# Shaping a nanobody against the helicase YoaA

Target, from the Staphylococcus DinG family ATP-dependent helicase YoaA: MGMATYAVVDLETTGNQLDFDDIIQIGITFVRNNQIIDTYHSMIRTNLEIPPFIQALTSIEENMLQQAPYFNQVAQEIYDKIKDCIFVAHNVDFDLNFIKKAFKDCNIQYRPKKVIDTLEIFKIAFPTDKSYH

Starting binder, a 123-residue nanobody (VHH): QVQLVESGGGLVQAGGSLRLSCAASGSIDLILIMGWYRQAPGKERELVAAIFFLGEPMYADSVKGRFTISRDNAKNTVYLQMNSLKPEDTAVYYCNFIVFKEEDEFVSEDPYWGKGTPVTVSS

The predicted pose of the binder on its target:
């Protein structure tokens, strides 16, 4: 019987610069025994302007964030949910580095035991130049 | 141990349809990718379709629009609906799961293959 819980994390940010950009949306799907057992979702308020390109790409507008919590208001809840999970994301260094920094800014050290990059698994499963749709 | 069992193959006339199924048994933490491959006599095995746990399905160009992959995570099962079949679709079809397991302090990623189900499309 599998006892591990996998946290599949998907972030939206104001940009791709770890030191200058903020998380504005976090979604987490929790998986155990190949079944979804829980989900978490929150918009995350930022004091940064959201560039129009990002608004178009994500469909996240500044008015959607006005009533959202800042990350520090939800940090402990998120940490308690994922601290014992295997961290899973597409292109995992992006999501992992952003969430680690967000936690560190809240004085929480997040060090997942194990990390899975679904992009790397895709490359291994479907190697080469072939086009897939 | 994980074991994969394909079903649904057979003989069908061109233009017809078949639905393949592949179910996994055993203790499974996460099946991240479920896929279908095929191998015709004298040819290399090729990817037909794949589906990630939470992602969009992906298809080889040769089957796009005719084949649909889907998964039922509660049953650890992947399906391949094959419509508008052509003689060139004749092959042995194999399912493949990429399974993650936590063992000791490591997560391993192991591919599992079915034994194959033959599909013959006659003209």

The site on the target combines a largely nonpolar strand surface (Tyr6, Val8, Val31, Ile86, Ile116) with a helix and its adjoining loop (Thr118, Ile121, Phe122, Ala125, Phe126). Target Asn34 and Lys114 offer polar partners. The nanobody meets this site with its three binding loops, CDR1 to CDR3, and part of its framework. Numbering is sequential along each chain, rather than by an antibody scheme.

All structures and binding effects here are model predictions, so experiments might show otherwise. Each design is made from, and compared with, the best design so far.

## Design 1

What happens to predicted binding if we go with p.Phe100Val + p.Pro111Asn?

Result: It improves, and both CDR3 mutations carry forward. The smaller Val100 stays against target Tyr6 and Ile116 but gives up Ile121, while Asn111 grazes target Ala125. Binder Glu102 and Glu103 gain backbone hydrogen bonds to target Tyr6 and Lys114, respectively. The loop may be settling closer to the strands, though neither mutation can take the credit alone.

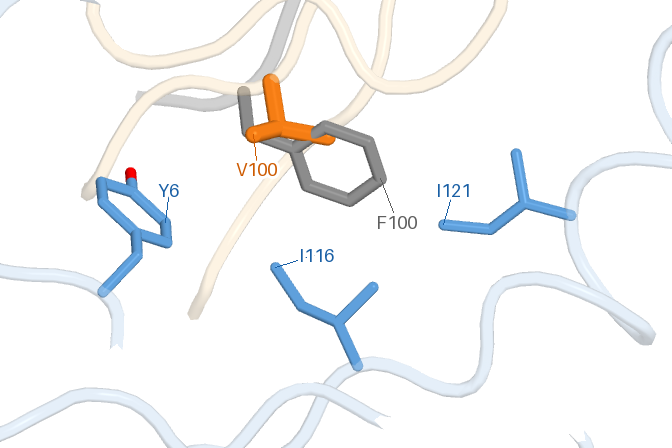
Mutation p.Phe100Val, with the old side chain gray, the new one orange, and target Tyr6, Ile116 and Ile121 blue. Throughout, dashed lines are the polar contacts of just the one model drawn; a bond that most other predictions lack is treated as absent in the text.

## Design 2

Is p.Leu30Arg + p.Ile31Arg predicted to improve on the best design so far?

Result: No, it is a large step backward. In CDR1, Leu30 normally rests against target Tyr6 and Val31, and Ile31 against target Asn34. The variant cannot be placed reliably, but long, charged arginines are plausibly poor substitutes for these nonpolar side chains.

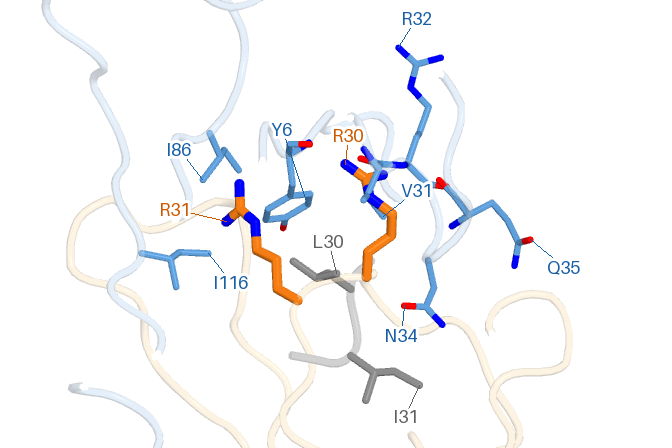
Variant p.Leu30Arg + p.Ile31Arg laid onto the earlier pose, near target Tyr6, Val31 and Asn34.

## Design 3

What is p.Leu30Thr + p.Ile33Val + p.Phe53Asn + p.Glu102Tyr likely to do to binding?

Result: It is predicted to weaken it greatly. No dependable pose emerges. The mutations shrink nonpolar side chains that meet target Tyr6, Val31 and Phe122, and remove the charge behind binder Glu102's salt bridge to target Lys114. Any of these losses could contribute.

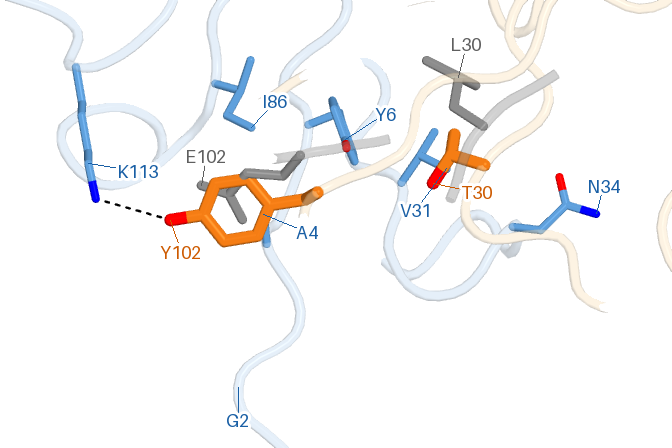
Mutations p.Leu30Thr + p.Glu102Tyr, with target Ala4, Tyr6, Val31 and Ile86.

## Design 4

What happens to modelled binding with p.Met58Lys + p.Asn111Glu?

Result: It is roughly unchanged, so neither mutation is kept. In CDR2, Lys58 preserves methionine's contact with target Phe122 and adds a hydrogen bond to target Ser131. Glu111 loses a faint touch on target Ala125, and framework Tyr37 leaves target Phe126, so gains and losses may cancel.

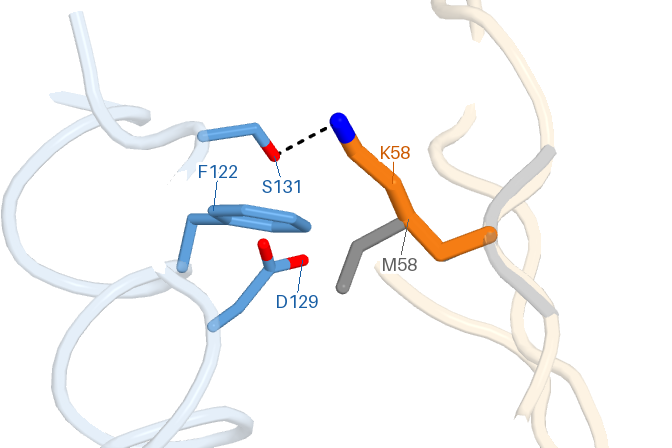
Mutation p.Met58Lys, with the old binder laid onto the new pose, near target Phe122, Asp129 and Ser131.

## Design 5

Is p.Phe53Leu + p.Lys101Val + p.Glu109Ile expected to be an improvement?

Result: No, it is roughly equal and is set aside. In CDR2, Phe53's contacts with target Val31 and Ile36 give way to glancing ones from leucine. In CDR3, Val101 has no lasting partner, but Ile109 settles against target Ile121. Better nonpolar contact at the helix may offset looser contact at the strands.

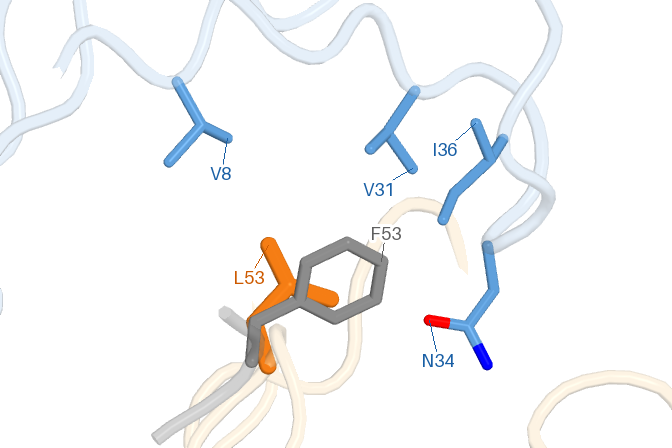
Mutation p.Phe53Leu, with target Val8, Val31, Asn34 and Ile36.

## Design 6

What is p.Asp29Thr + p.Leu54Met likely to do to predicted binding?

Result: Likely nothing, and it is not adopted. In CDR1, Thr29 loses aspartate's hydrogen bond to target Tyr6 but retains contact with the ring and the backbone bond to target Asn34. In CDR2, Met54 stays on target Val8 and trades target Thr29 for Asp10. Binder Glu102 gains a hydrogen bond to target Tyr6, perhaps compensating.

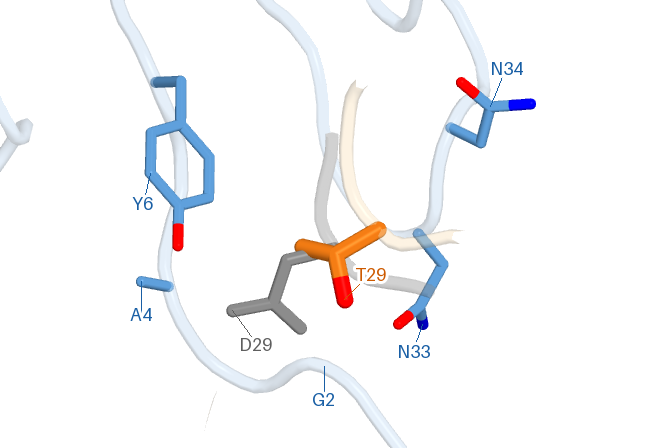
Mutation p.Asp29Thr, with target Tyr6, Asn33 and Asn34.

## Design 7

What happens to computed binding if we choose p.Ile33Leu + p.Met58Lys?

Result: Nothing much, so the best design so far stands. CDR1's Leu33 keeps target Phe126 but loses Phe122, and Lys58 also lets go of that ring. The contacts do not explain why these losses cost so little.

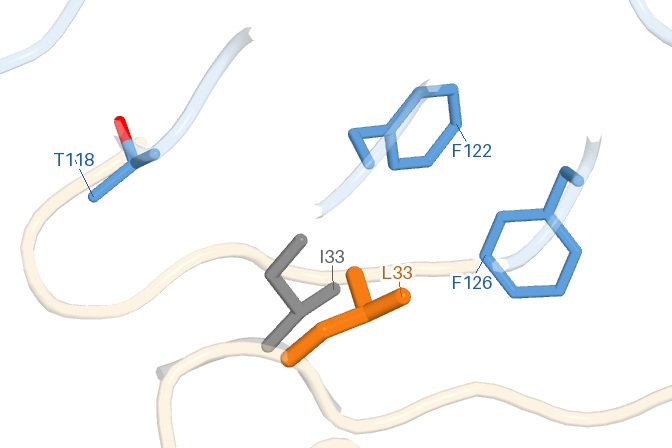
Mutation p.Ile33Leu, with target Thr118, Phe122 and Phe126.

## Design 8

Is p.Leu30Arg + p.Ile98Ala predicted to bind better?

Result: No, far worse, and its pose is uncertain. Arginine again replaces the leucine beside target Tyr6 and Val31, while alanine removes most of the CDR3 side chain that meets target Ile121 and Ala125. The parallel with design 2 casts suspicion on Arg30, although neither design isolates it.

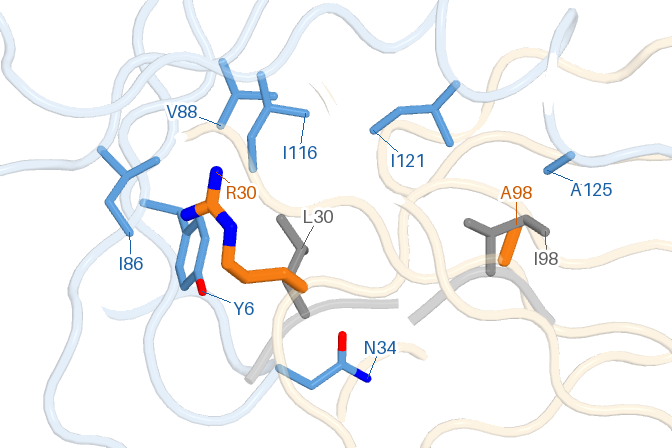
Variant p.Leu30Arg + p.Ile98Ala laid onto the earlier pose, near target Tyr6, Ile121 and Ala125.

## Design 9

How is p.Asp29Phe + p.Ala50Ser + p.Phe52Leu + p.Glu102Phe likely to affect binding?

Result: Predicted binding falls sharply. Without a trustworthy pose, only the old contacts offer clues. Phenylalanine can reproduce neither Asp29's hydrogen bond to target Tyr6 nor Glu102's salt bridge to target Lys114. CDR2 also loses the Phe52 ring that lies against target His90, Thr118 and Phe122, and position 50 turns polar.

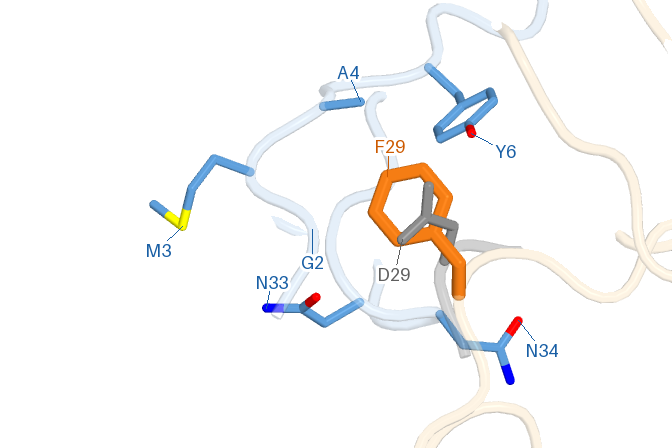
Mutation p.Asp29Phe, with the variant laid onto the earlier pose, near target Tyr6, Asn33 and Asn34.

## Design 10

What happens to predicted binding with p.Phe53Leu + p.Phe106Glu + p.Val107Pro?

Result: It stays about level, and the mutations are dropped. The pose shifts, with Leu53 meeting target Val8 instead of Val31 and Ile36. In CDR3, Pro107 keeps target Ile86 and Lys114 but loses Ile116. Phe106 only brushes target Lys114 to begin with, so there may be little to lose there.

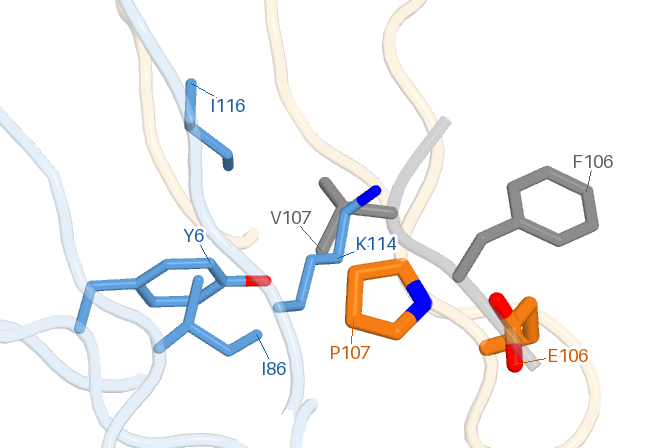
Mutations p.Phe106Glu + p.Val107Pro, with target Tyr6, Ile86, Lys114 and Ile116.

## Design 11

Is p.Ile33Leu + p.Met58Lys + p.Ile98Tyr + p.Glu109Ile predicted to improve on the best design so far?

Result: Yes, by a large margin, and all four mutations carry forward. Leu33 moves from target Phe122 and Phe126 to Ile121 and Ala125, while Lys58 moves to target Phe126. Tyr98 and Ile109 also lie against target Ile121, suggesting that a nonpolar cluster shields it from water.

Only Tyr98 is new, as the other mutations appear in the neutral designs 4, 5 and 7. The gain could come from the tyrosine or from the combination.

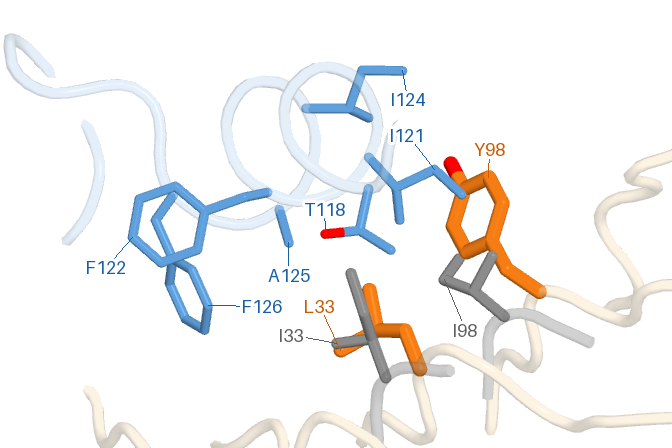
Mutations p.Ile33Leu + p.Ile98Tyr, with target Ile121, Phe122, Ile124, Ala125 and Phe126.

## Design 12

What is p.Lys58Phe + p.Ile109Arg likely to do to modelled binding?

Result: Likely diminish it, so design 11 stays. Phe58 touches target Phe126 just as lysine does. Arg109 leaves target Ile121 and hydrogen bonds to the backbone of target Val115, which may be poor compensation for the lost nonpolar contact.

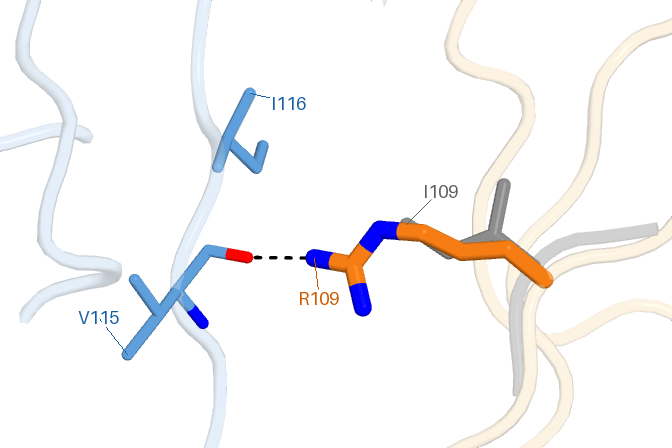
Mutation p.Ile109Arg, with the old binder laid onto the new pose, near target Val115 and Ile116.

## Design 13

What happens to predicted binding if we go with p.Ile28Trp + p.Val100Leu + p.Glu102Phe?

Result: It gets much weaker. CDR1's Trp28 makes fuller contact with target Asn34, but Leu100 loses target Ile116. Phe102 still touches target Ala4, Ile86 and Lys114, yet lacks the salt bridge and the backbone hydrogen bond to target Tyr6. This suggests that filling glutamate's space does not replace its polar bonds.

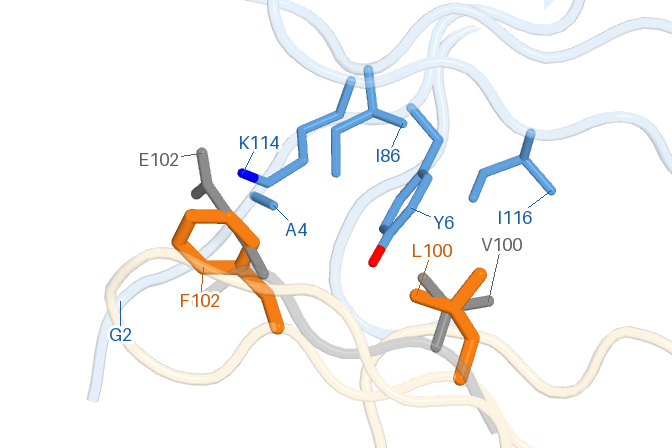
Mutations p.Val100Leu + p.Glu102Phe, with target Tyr6, Ile86, Lys114 and Ile116.

## Design 14

Is p.Leu30Val + p.Leu54Arg + p.Lys101Arg + p.Glu105Arg expected to be an improvement?

Result: No, it is a step backward. Val30 retains target Tyr6, and Arg101 and Arg105 only skim the target, like the residues they replace. Arg54 gains a salt bridge to target Asp10 and a hydrogen bond to target Thr29, but loses target Val8. Stripping water from its charge may cost more than those bonds return.

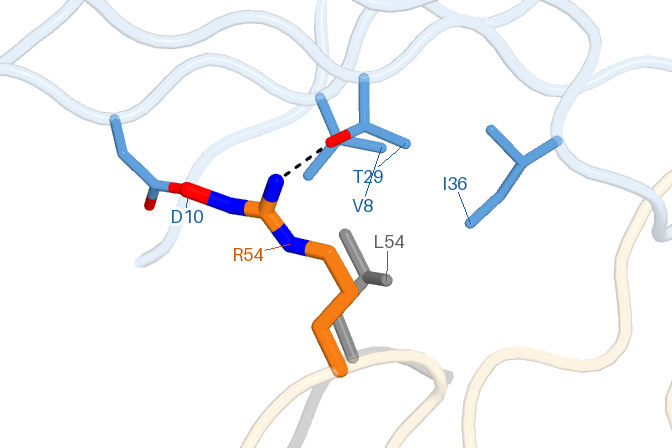
Mutation p.Leu54Arg, with target Val8, Asp10, Thr29 and Ile36.

## Design 15

What is p.Asp29Met + p.Phe52Tyr + p.Glu102Tyr likely to do to binding?

Result: It is predicted to diminish it greatly. Met29 loses the hydrogen bond to target Tyr6, and Tyr52 gives up target Ile121 and Phe126 while gaining Thr118. Tyr102 merely touches target Lys114, with no salt bridge. A loosened CDR3 is again a plausible contributor.

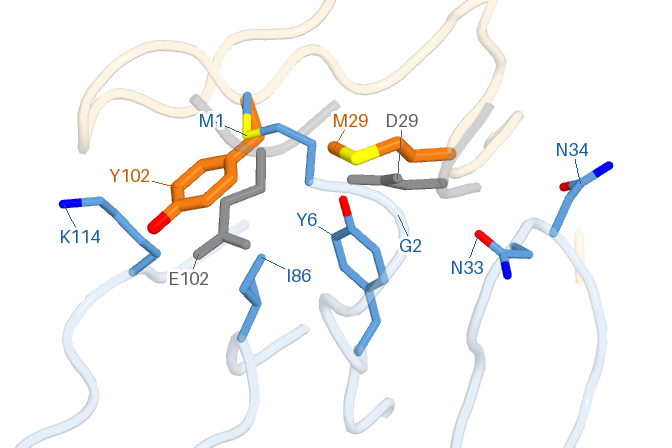
Mutations p.Asp29Met + p.Glu102Tyr, with target Met1, Tyr6, Asn34 and Lys114.

## Design 16

What happens to computed binding with p.Lys58Val + p.Tyr59Met + p.Tyr98Ile + p.Val107Phe?

Result: It becomes far weaker. Val58 loses target Phe126, position 59 has no stable partner either way, and the bulkier Phe107 loses target Ile86. Ile98 still reaches target Ile121, but binder Leu33 no longer does. That fits a role for Tyr98 in organizing the cluster, without proving it.

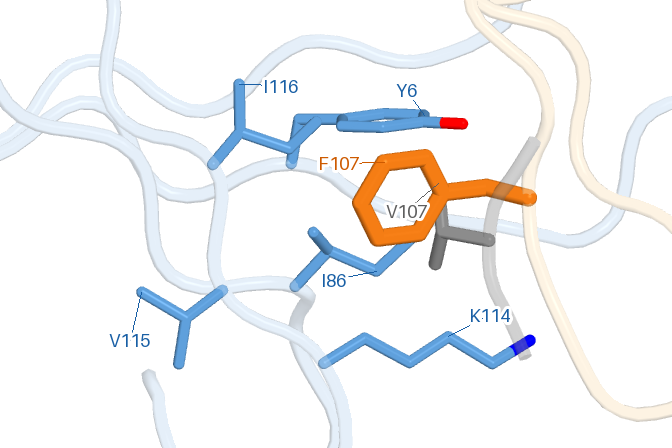
Mutation p.Val107Phe, with target Ile86, Lys114 and Ile116.

## Design 17

Is p.Pro57Lys + p.Ser108Lys + p.Asp110Arg predicted to improve on the best design so far?

Result: Yes, it is an improvement, and all three mutations are kept. CDR2's Lys57 only grazes target Phe126, while CDR3's Lys108 and Arg110 make no persistent contact. Elsewhere, binder Leu33 gains target Ile124, and binder Leu47 moves from target Phe126 to Ala125. Loop shape or added positive charge might help, but the contacts offer no clear explanation.

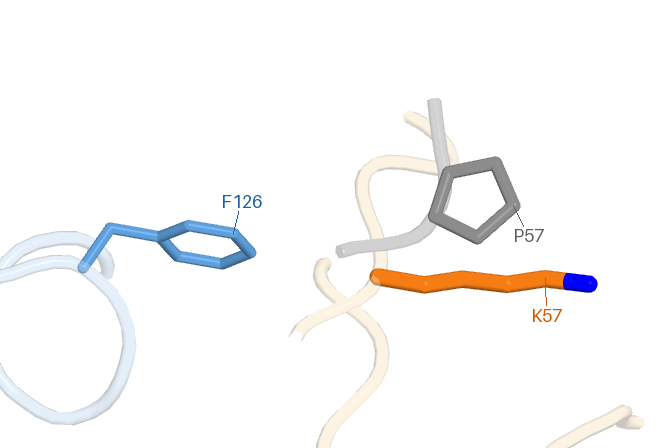
Mutation p.Pro57Lys, with target Phe126.

## The resulting nanobody

Design 17 is the best overall and is predicted to bind far better than the starting nanobody. It combines the mutations of designs 1, 11 and 17.

Final sequence: QVQLVESGGGLVQAGGSLRLSCAASGSIDLILLMGWYRQAPGKERELVAAIFFLGEKKYADSVKGRFTISRDNAKNTVYLQMNSLKPEDTAVYYCNFYVVKEEDEFVKIRNYWGKGTPVTVSS

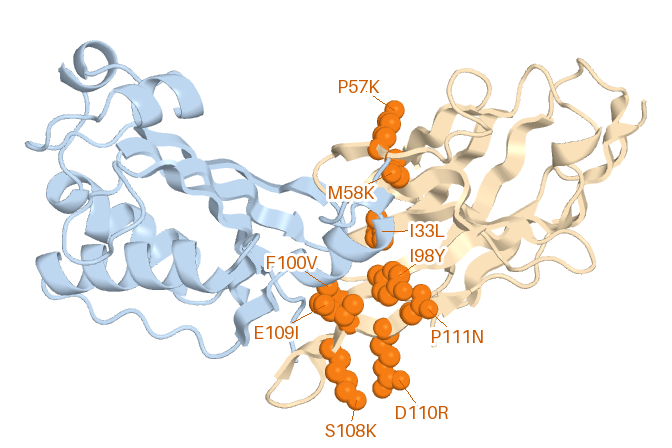
The final complex, with the target pale blue, the binder pale orange, and side chains that differ from the start as orange spheres.

## What this target wants from a binder

The predictions favor nonpolar cover for the target helix. Binder Leu33, Tyr98 and Ile109 join Leu32 around target Ile121, while binder Phe52 lies against target Thr118 and Phe122. On the strands, they favor modest aliphatic side chains: Leu30 and Val100 at target Tyr6, and Val107 at target Ile86 and Ile116.

The favored polar links are binder Glu102's salt bridge to target Lys114 and the hydrogen bonds from the CDR1 backbone and framework Asn76 to target Asn34. Threonine at binder position 29 and leucine at 53 appear tolerated.

The predictions argue against an aromatic residue at binder position 102 or arginine at 30, and more tentatively against arginine at 54 or 109. Added positive charge appears better suited to the periphery, at 57, 108 and 110. Because every design changes several residues together, these preferences remain inferences from combinations.